Side-chain swaps in a nanobody against a glycerol operon antiterminator

The target is the glycerol uptake operon antiterminator regulatory protein from Bacillales.

Target sequence: MSLVDMVESQMIASVTNEEDLKYALESKANIVFLLTGNLMTITNYISQLKKAGKYVFVHLDFIDGISNSKNALTFVAENWKPTGIITTKSHIVKIANEIGLKTIQRIFLLDRSAVSKGIEMVNSCRPNAVEVLPGIMPKIIDQLSTELEFPIIAGGLIDDISEVHQALKSGALAVSSGNPEMWNFDL

Starting nanobody, numbered sequentially along the chain: ELQLVESGGGLVQAGGSLTVSCAASGFTLRFQAVGWSRQAPGKERELVAGITISGRINYADTVKGRFTISRDNAKNTLYLQMNSLKPEDTAMYYCARYYEVDEDSWDASYWGQGTQVTVSG

Predicted structure:
Amino acid sequence: MSLVDMVESQMIASVTNEEDLKYALESKANIVFLLTGNLMTITNYISQLKKAGKYVFVHLDFIDGISNSKNALTFVAENWKPTGIITTKSHIVKIANEIGLKTIQRIFLLDRSAVSKGIEMVNSCRPNAVEVLPGIMPKIIDQLSTELEFPIIAGGLIDDISEVHQALKSGALAVSSGNPEMWNFDL
Amino acid sequence: ELQLVESGGGLVQAGGSLTVSCAASGFTLRFQAVGWSRQAPGKERELVAGITISGRINYADTVKGRFTISRDNAKNTLYLQMNSLKPEDTAMYYCARYYEVDEDSWDASYWGQGTQVTVSG
Repeated sequence: MSLVDMVESQMIASVTNEEDLKYALESKANIVFLLTGNLMTITNYISQLKKAGKYVFVHLDFIDGISNSKNALTFVAENWKPTGIITTKSHIVKIANEIGLKTIQRIFLLDRSAVSKGIEMVNSCRPNAVEVLPGIMPKIIDQLSTELEFPIIAGGLIDDISEVHQALKSGALAVSSGNPEMWNFDL
Repeated sequence: ELQLVESGGGLVQAGGSLTVSCAASGFTLRFQAVGWSRQAPGKERELVAGITISGRINYADTVKGRFTISRDNAKNTLYLQMNSLKPEDTAMYYCARYYEVDEDSWDASYWGQGTQVTVSG
């Protein structure tokens, strides 16, 4: 199953703290980005979300104690069993692809140079999707959605439904938000 | 660079069938919501059928049960199979990047040049 085939709601719930996990579990969002947790808690968070029918992507950059090695990522795949991973580190994307994890490359688009470097990075590591931040840049989202071979997820600074619609209209596959109030829009 | 090219239109007798296609270049149809619209002579362009990113399909009431929208991801091509054609289906048929805001409102961009379907008799 490809990442595009997983999309039932185009709103992705980004869970940034344990308290919001319950809101993600109850939400319309069927894809969850897990941006919290540690070695002691992460398996339990993933299990709860998967029991609720969610596809779960773990942001590895936030987890202390996991090295960037193939062995560590294999441990994640076999023991945590997330749907996939999110990272800012392109070499992690390459390793995760080799072992069969779904991959999301996160890039921050602060200026024109960052856009060019982001395109080069993504073409080199070939993730299953690219999360671009901030998510309120319609012209850049449109450019990336027509230039890249990978689907675009728009994240960051999206505060209302009009900004969600603008990102999707510009060609984003989906939108991610860390605000639980955004997780129940009917998209 | 970004292009949507419709083809497969033509003249067909009432009650007949026809399939039109839309080949896309410059973007991947699978990552987009896409659809077909038509414009009859002297009328406004109207949505005929659309596929959302989640795979939900919407048809105009006037074509429901007769038309089938589909896409071939390997060929990056969108199709509209039209059965039981009527003279009132005569129109220029366009494909586009489609975005449904809600059940009653939608938007479209990146229109193709269109392919003419003419139903006689």

All structures and binding effects described here are computed predictions, and none has been checked by experiment.

The first step makes two swaps in the binder, F31->S and Y110->L. F31, in CDR1, rests against target V4, E149, F150 and P151, while Y110, in CDR3, hydrogen bonds to target D142. Once the pair is introduced, the predicted interaction weakens sharply. The variant cannot be placed reliably on the target. Losing either aromatic side chain could be responsible, and the starting design stays.

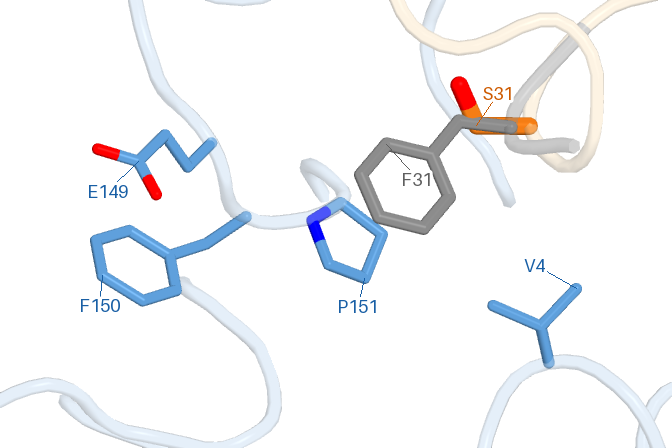
Binder F31->S overlaid on the earlier pose beside target V4, E149, F150 and P151, with the old side chain gray, the new one orange and target residues blue. Dashes in these pictures mark polar contacts in a single prediction; only those that persist from model to model count as bonds in the text.

Next comes E100->L in CDR3, where the glutamate has no lasting contact with the target. Introduce this swap and what you get is a large improvement in predicted binding. The leucine only grazes target Q10, H165, L168 and L187, but the interface around it rearranges. Binder Q32 now meets target G171 and hydrogen bonds to its backbone, and the backbone of binder V101 bonds to target H165. Meanwhile, binder R97 and D107 lose their salt bridges to target D142 and K169, and binder Y99 loses its hydrogen bond to H165. Removing a charge beside a partly nonpolar patch probably lets the loop settle better. L100 is carried forward.

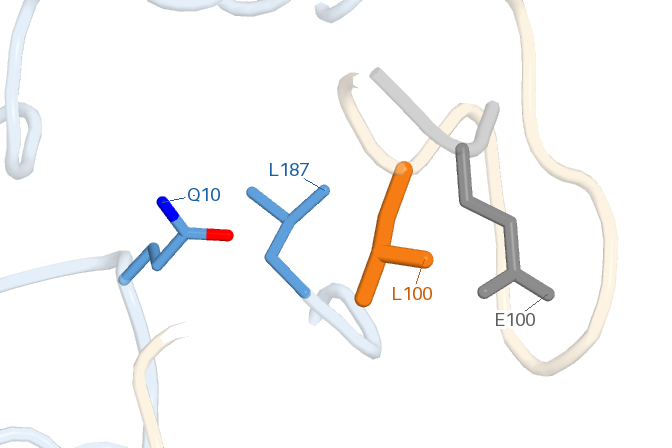
Binder E100->L with target Q10 and L187.

In CDR2, I53->L changes a side chain that lies against target V7, Q10 and L173. The computed outcome for engagement of the target is a heavy loss, and no dependable bound arrangement emerges. Leucine is the same size as isoleucine but branches farther from the backbone, so this spot may have little room for bulk at that distance.

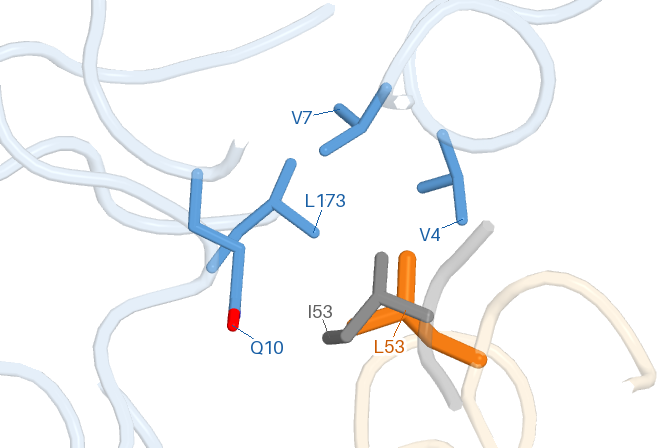
Binder I53->L with target V4, V7, Q10 and L173.

The next step pairs G26->F in CDR1 with R97->I in CDR3. The glycine brushes target T146, and the arginine now hydrogen bonds to the backbone of target K169. Swap in both and the nanobody ends up a much weaker binder in the model, with its position uncertain. Isoleucine cannot supply arginine's side-chain hydrogen bond, and phenylalanine restricts the backbone more than glycine does, so either may contribute.

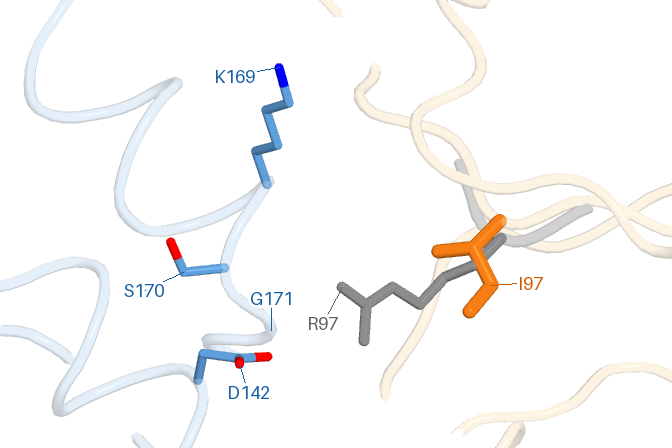
Binder R97->I overlaid on the earlier pose, with target D142, K169, S170 and G171.

G26->Q changes only that glycine near target T146. For the binder carrying it, predicted association is strongly disfavored relative to the best design so far. Glutamine brushes T146 just as glycine does, so the contacts do not explain the result. CDR1 may need a backbone shape here that glycine adopts most easily.

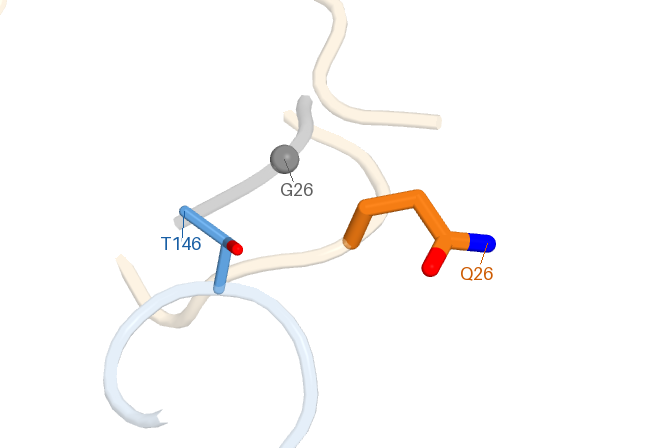
Binder G26->Q with target T146.

Two CDR3 swaps follow, Y99->S and D102->G. The tyrosine lies along a target helix at H165, L168 and K169, and the aspartate just reaches target D186. Once these are introduced, the modeled interaction becomes far weaker and has no well-defined geometry. Serine is probably too small to cover the helix, though the added glycine could also loosen the loop.

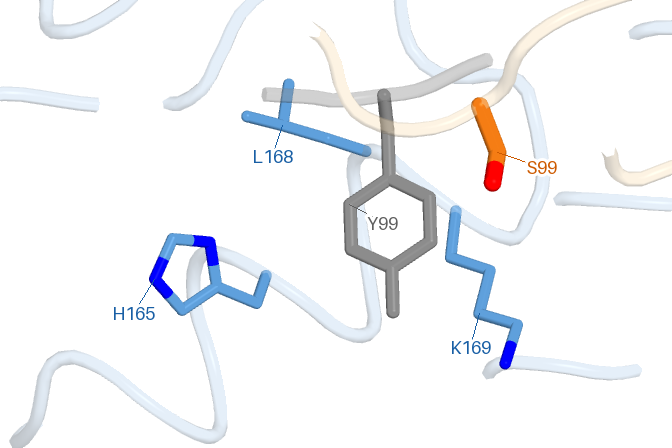
Binder Y99->S with target H165, L168 and K169.

I53->F and L100->D are tried together. Binder I53 sits against target V7, Q10 and L173, and binder L100 lightly meets target Q10, H165, L168 and L187. Introduce the pair and you get a steep decline in predicted binding, with no trustworthy placement. Both swaps are plausible causes, since one adds bulk where even leucine fares poorly and the other returns a negative charge to position 100.

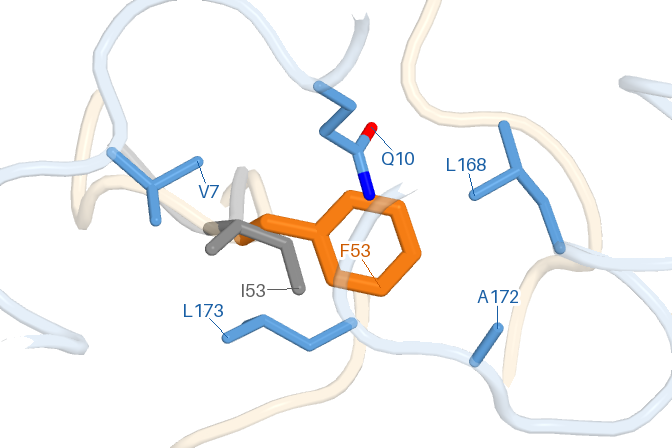
Binder I53->F overlaid on the earlier pose, with target V7, Q10, L168, A172 and L173.

Another step combines L100->G with S109->T, removing the leucine near target Q10 and L187 and enlarging a CDR3 serine that leans on target K169. The expected outcome for engagement is a large loss. The bound position is too uncertain to read contacts from. Glycine may leave the loop too flexible, or the branched threonine may fit poorly against the lysine.

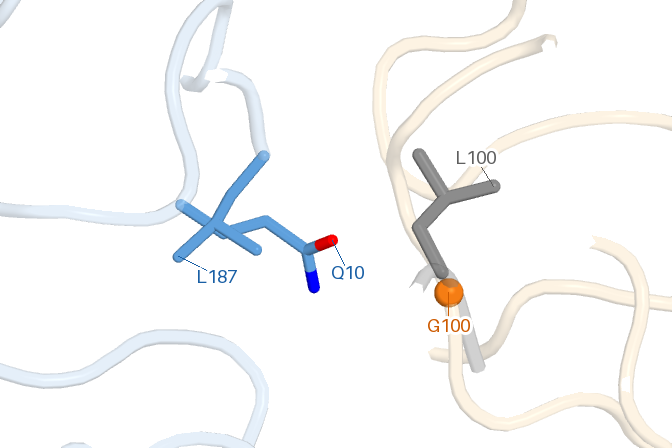
Binder L100->G overlaid on the earlier pose, with target Q10 and L187.

Now I53->A shortens the side chain facing target V7, Q10 and L173, while D102->S replaces the aspartate at the edge of target D186. Swap these in and the nanobody ends up a stronger predicted binder. A53 makes only light contact with target V4, D5 and L173, and its neighbor S54 gains contact with target D5. The smaller residue may let CDR2 sit closer, and serine may ease repulsion from D186. The credit cannot be divided, and both swaps are kept.

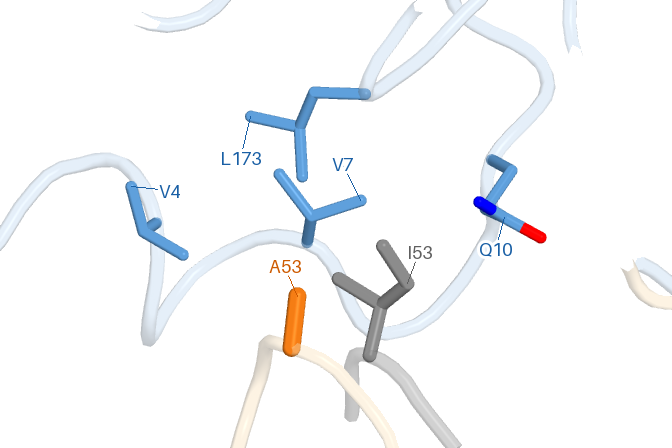
Binder I53->A with target V4, V7, Q10 and L173.

V34->M in CDR1 comes with E103->R in CDR3. The valine has no persistent target contact. The glutamate shares a backbone-to-backbone hydrogen bond with target D186, which holds two negative charges close together. For the binder carrying both swaps, computed association is favored over the best design so far. R103 keeps the backbone bond and also rests against D186, while M34 still has no regular partner on the target. Relief of charge repulsion is the likelier explanation, though methionine could act within the nanobody's fold. Both are carried forward.

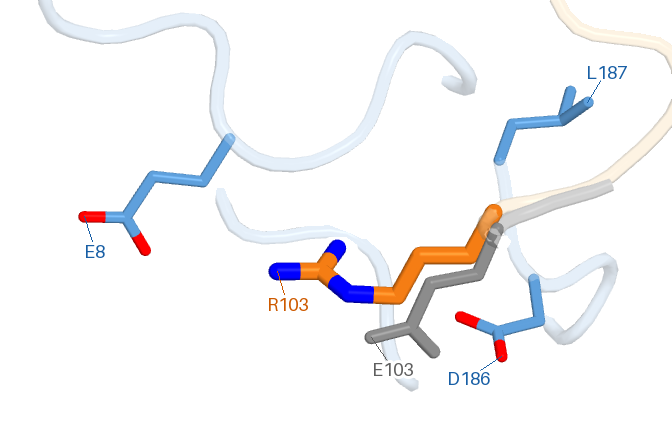
Binder E103->R with target E8, D186 and L187.

The next swaps are S54->T and S109->N. Binder S54 contacts target D5 and hydrogen bonds to the backbone of target V7, while binder S109 now only skims target K169. Once they are introduced, the predicted interaction weakens. T54 touches D5 and V7 but lacks the hydrogen bond, whereas N109 presses against K169 and bonds to its backbone. The bond lost in CDR2 may be worth more than the one gained in CDR3.

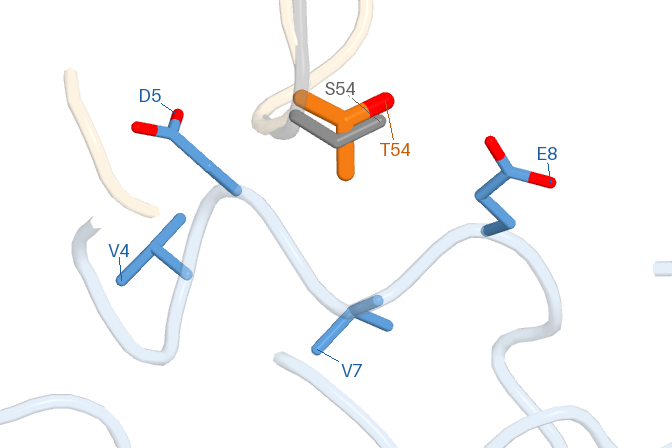
Binder S54->T with target V4, D5, V7 and E8.

R97->H and Y99->M replace the arginine bonded to the backbone of target K169 and the tyrosine covering target H165, L168 and K169. Introduce both and what you get is a major drop in computed binding. The nanobody adopts a different pose, with H97 against target L168 and M99 among target Q10, V164, H165, L168 and F185. These new contacts apparently do not make up for the arrangement they replace.

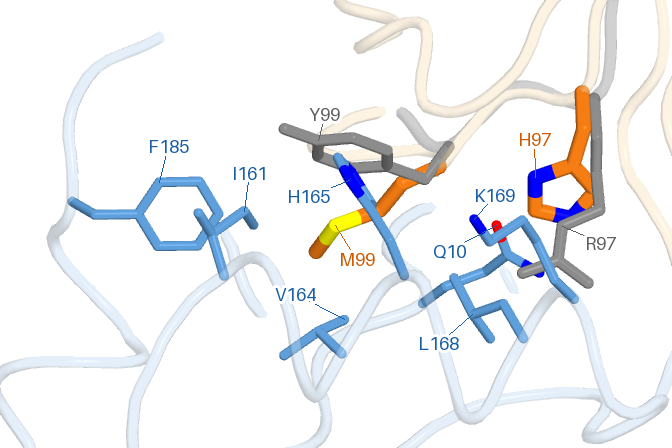
Binder Y99->M and R97->H, with the old binder overlaid on the new pose near target Q10, V164, H165, L168, K169 and F185.

Also in CDR3, S102->V and S109->E alter two serines with marginal contacts, the first to target D186 and L187 and the second to target K169. The predicted outcome for engagement is a severe loss. V102 sits against L187 and E109 against K169, pairings that look chemically reasonable, so the contacts leave this result unexplained.

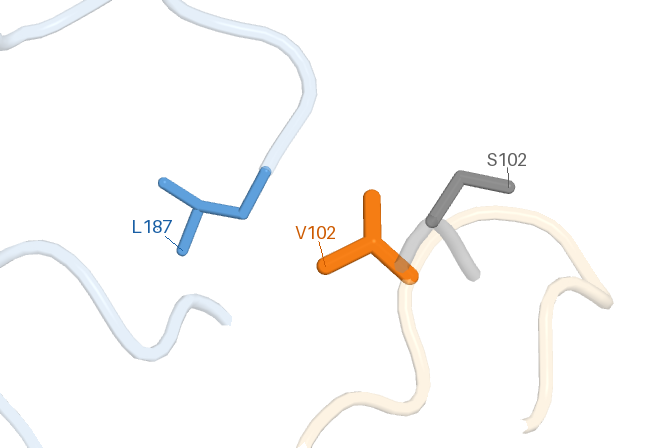
Binder S102->V, with the old binder overlaid on the new pose near target L187.

R97->Y and Y99->W return to the arginine at the backbone of target K169 and the tyrosine on the helix bearing target H165. Swap in these rings and the design ends up a far weaker binder in the model. W99 still covers target H165, L168 and K169, but Y97 only grazes target L168, K169 and G171. The pose shifts, and binder R30 loses its hydrogen bond to target S2, its contact with V4 and its salt bridge to D5. Bulky rings in CDR3 seem to pull CDR1 out of position.

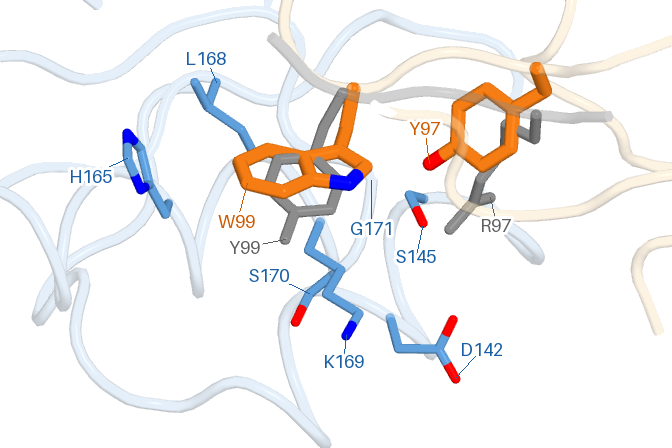
Binder Y99->W and R97->Y with target residues including H165, L168, K169 and G171.

In CDR1, F27->H is paired with F31->L. F27 lightly touches target S145, and F31 spans target V4, E149, F150 and P151. For the binder carrying this pair, modeled association is heavily disfavored relative to the best design so far. H27 skims target S145 and T146, and L31 retains only F150 and P151. Reduced coverage may matter, and F27 may also help support the loop's shape.

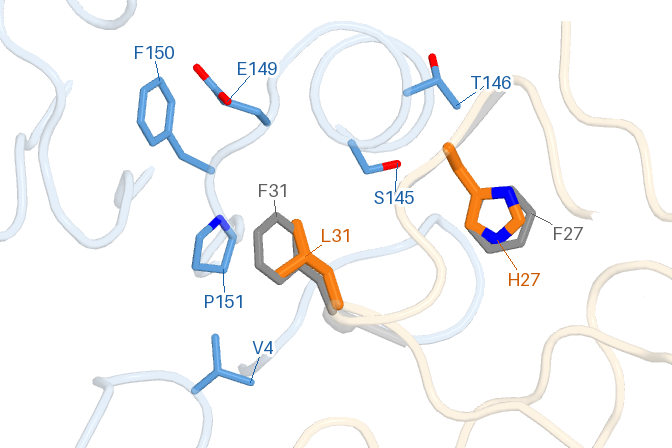
Binder F31->L and F27->H with target V4, S145, T146, E149, F150 and P151.

F31->S, this time alone, removes the ring lying on target V4, E149, F150 and P151. Once it is introduced, the predicted interaction weakens. Serine reaches only P151, which suggests that the ring's broad nonpolar contact is useful. The loss is milder than in either paired step involving F31, hinting that the companion swaps have costs of their own, although those comparisons are not exact.

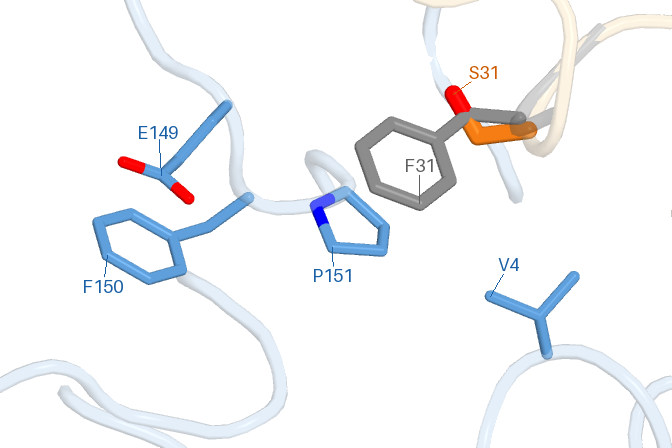
Binder F31->S with target V4, E149, F150 and P151.

A53->S is combined with V101->L. The alanine brushes target V4 and L173, and the valine rests on target H165 while hydrogen bonding to it through its own backbone. Introduce these and you get essentially no shift in predicted binding. Both new residues keep the same contacts, probably because serine is still small and leucine offers the same backbone group. The swaps are not adopted.

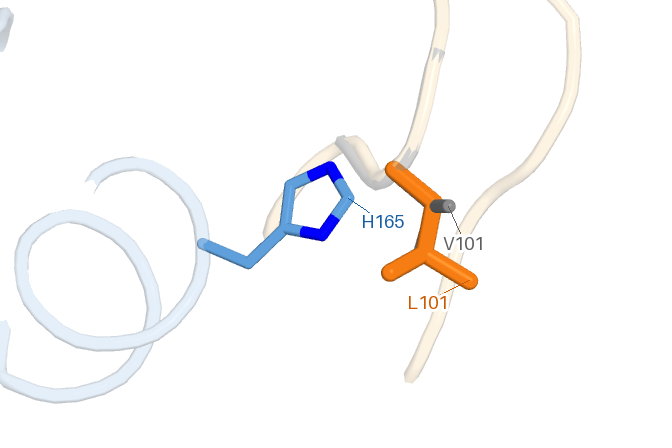
Binder V101->L with target H165.

T28->N in CDR1 is tried with Y99->F. The threonine just reaches target L148 and E149, and the tyrosine lies over target H165, L168 and K169. The computed outcome for engagement is little or no change. N28 grazes E149, and F99 keeps the same helix contacts, suggesting that the ring matters more than its hydroxyl. The best design so far stays as it is.

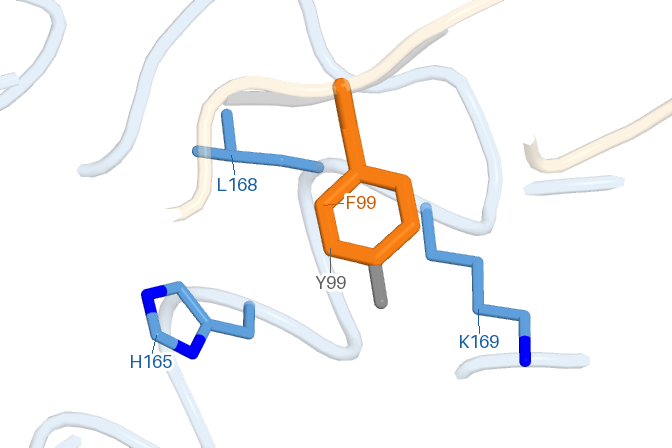
Binder Y99->F with target H165, L168 and K169.

The best design overall carries V34->M, I53->A, E100->L, D102->S and E103->R. Its interface is modeled with confidence, and it is predicted to bind far better than the start.

Final sequence: ELQLVESGGGLVQAGGSLTVSCAASGFTLRFQAMGWSRQAPGKERELVAGITASGRINYADTVKGRFTISRDNAKNTLYLQMNSLKPEDTAMYYCARYYLVSRDSWDASYWGQGTQVTVSG

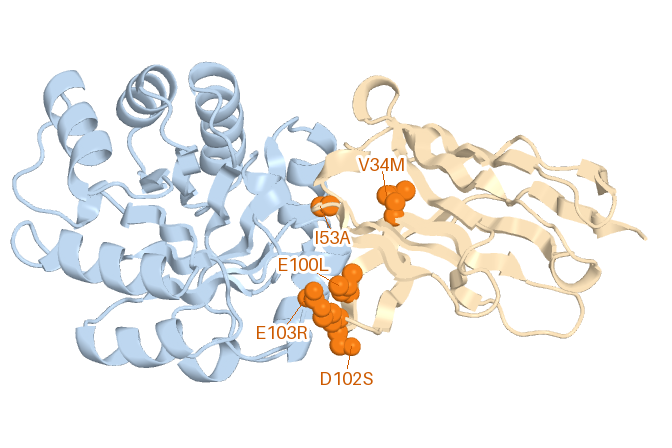
The final complex, with the target pale blue, the binder pale orange and side chains that differ from the start shown as orange spheres.

Against this target, the predictions favor two aromatic anchors in the binder: phenylalanine at 31 on target V4 and E149 to P151, and tyrosine or phenylalanine at 99 on the helix bearing H165, L168 and K169. Polar links surround them. Binder R30 engages target S2 and D5, while binder Q32, S54 and R97 bond to the target backbone at G171, V7 and K169. The binder's own backbone at 101 and 103 holds target H165 and D186, with valine or leucine both tolerated at 101.

The predictions also favor glycine at binder position 26, a small side chain at 53, leucine over an acid at 100 and, judging from paired swaps, neutral or positive residues at 102 and 103 near target D186. They disfavor leucine at 53, shrinking the aromatic anchors and replacing R97 and Y99 together, even when the replacements find new contacts.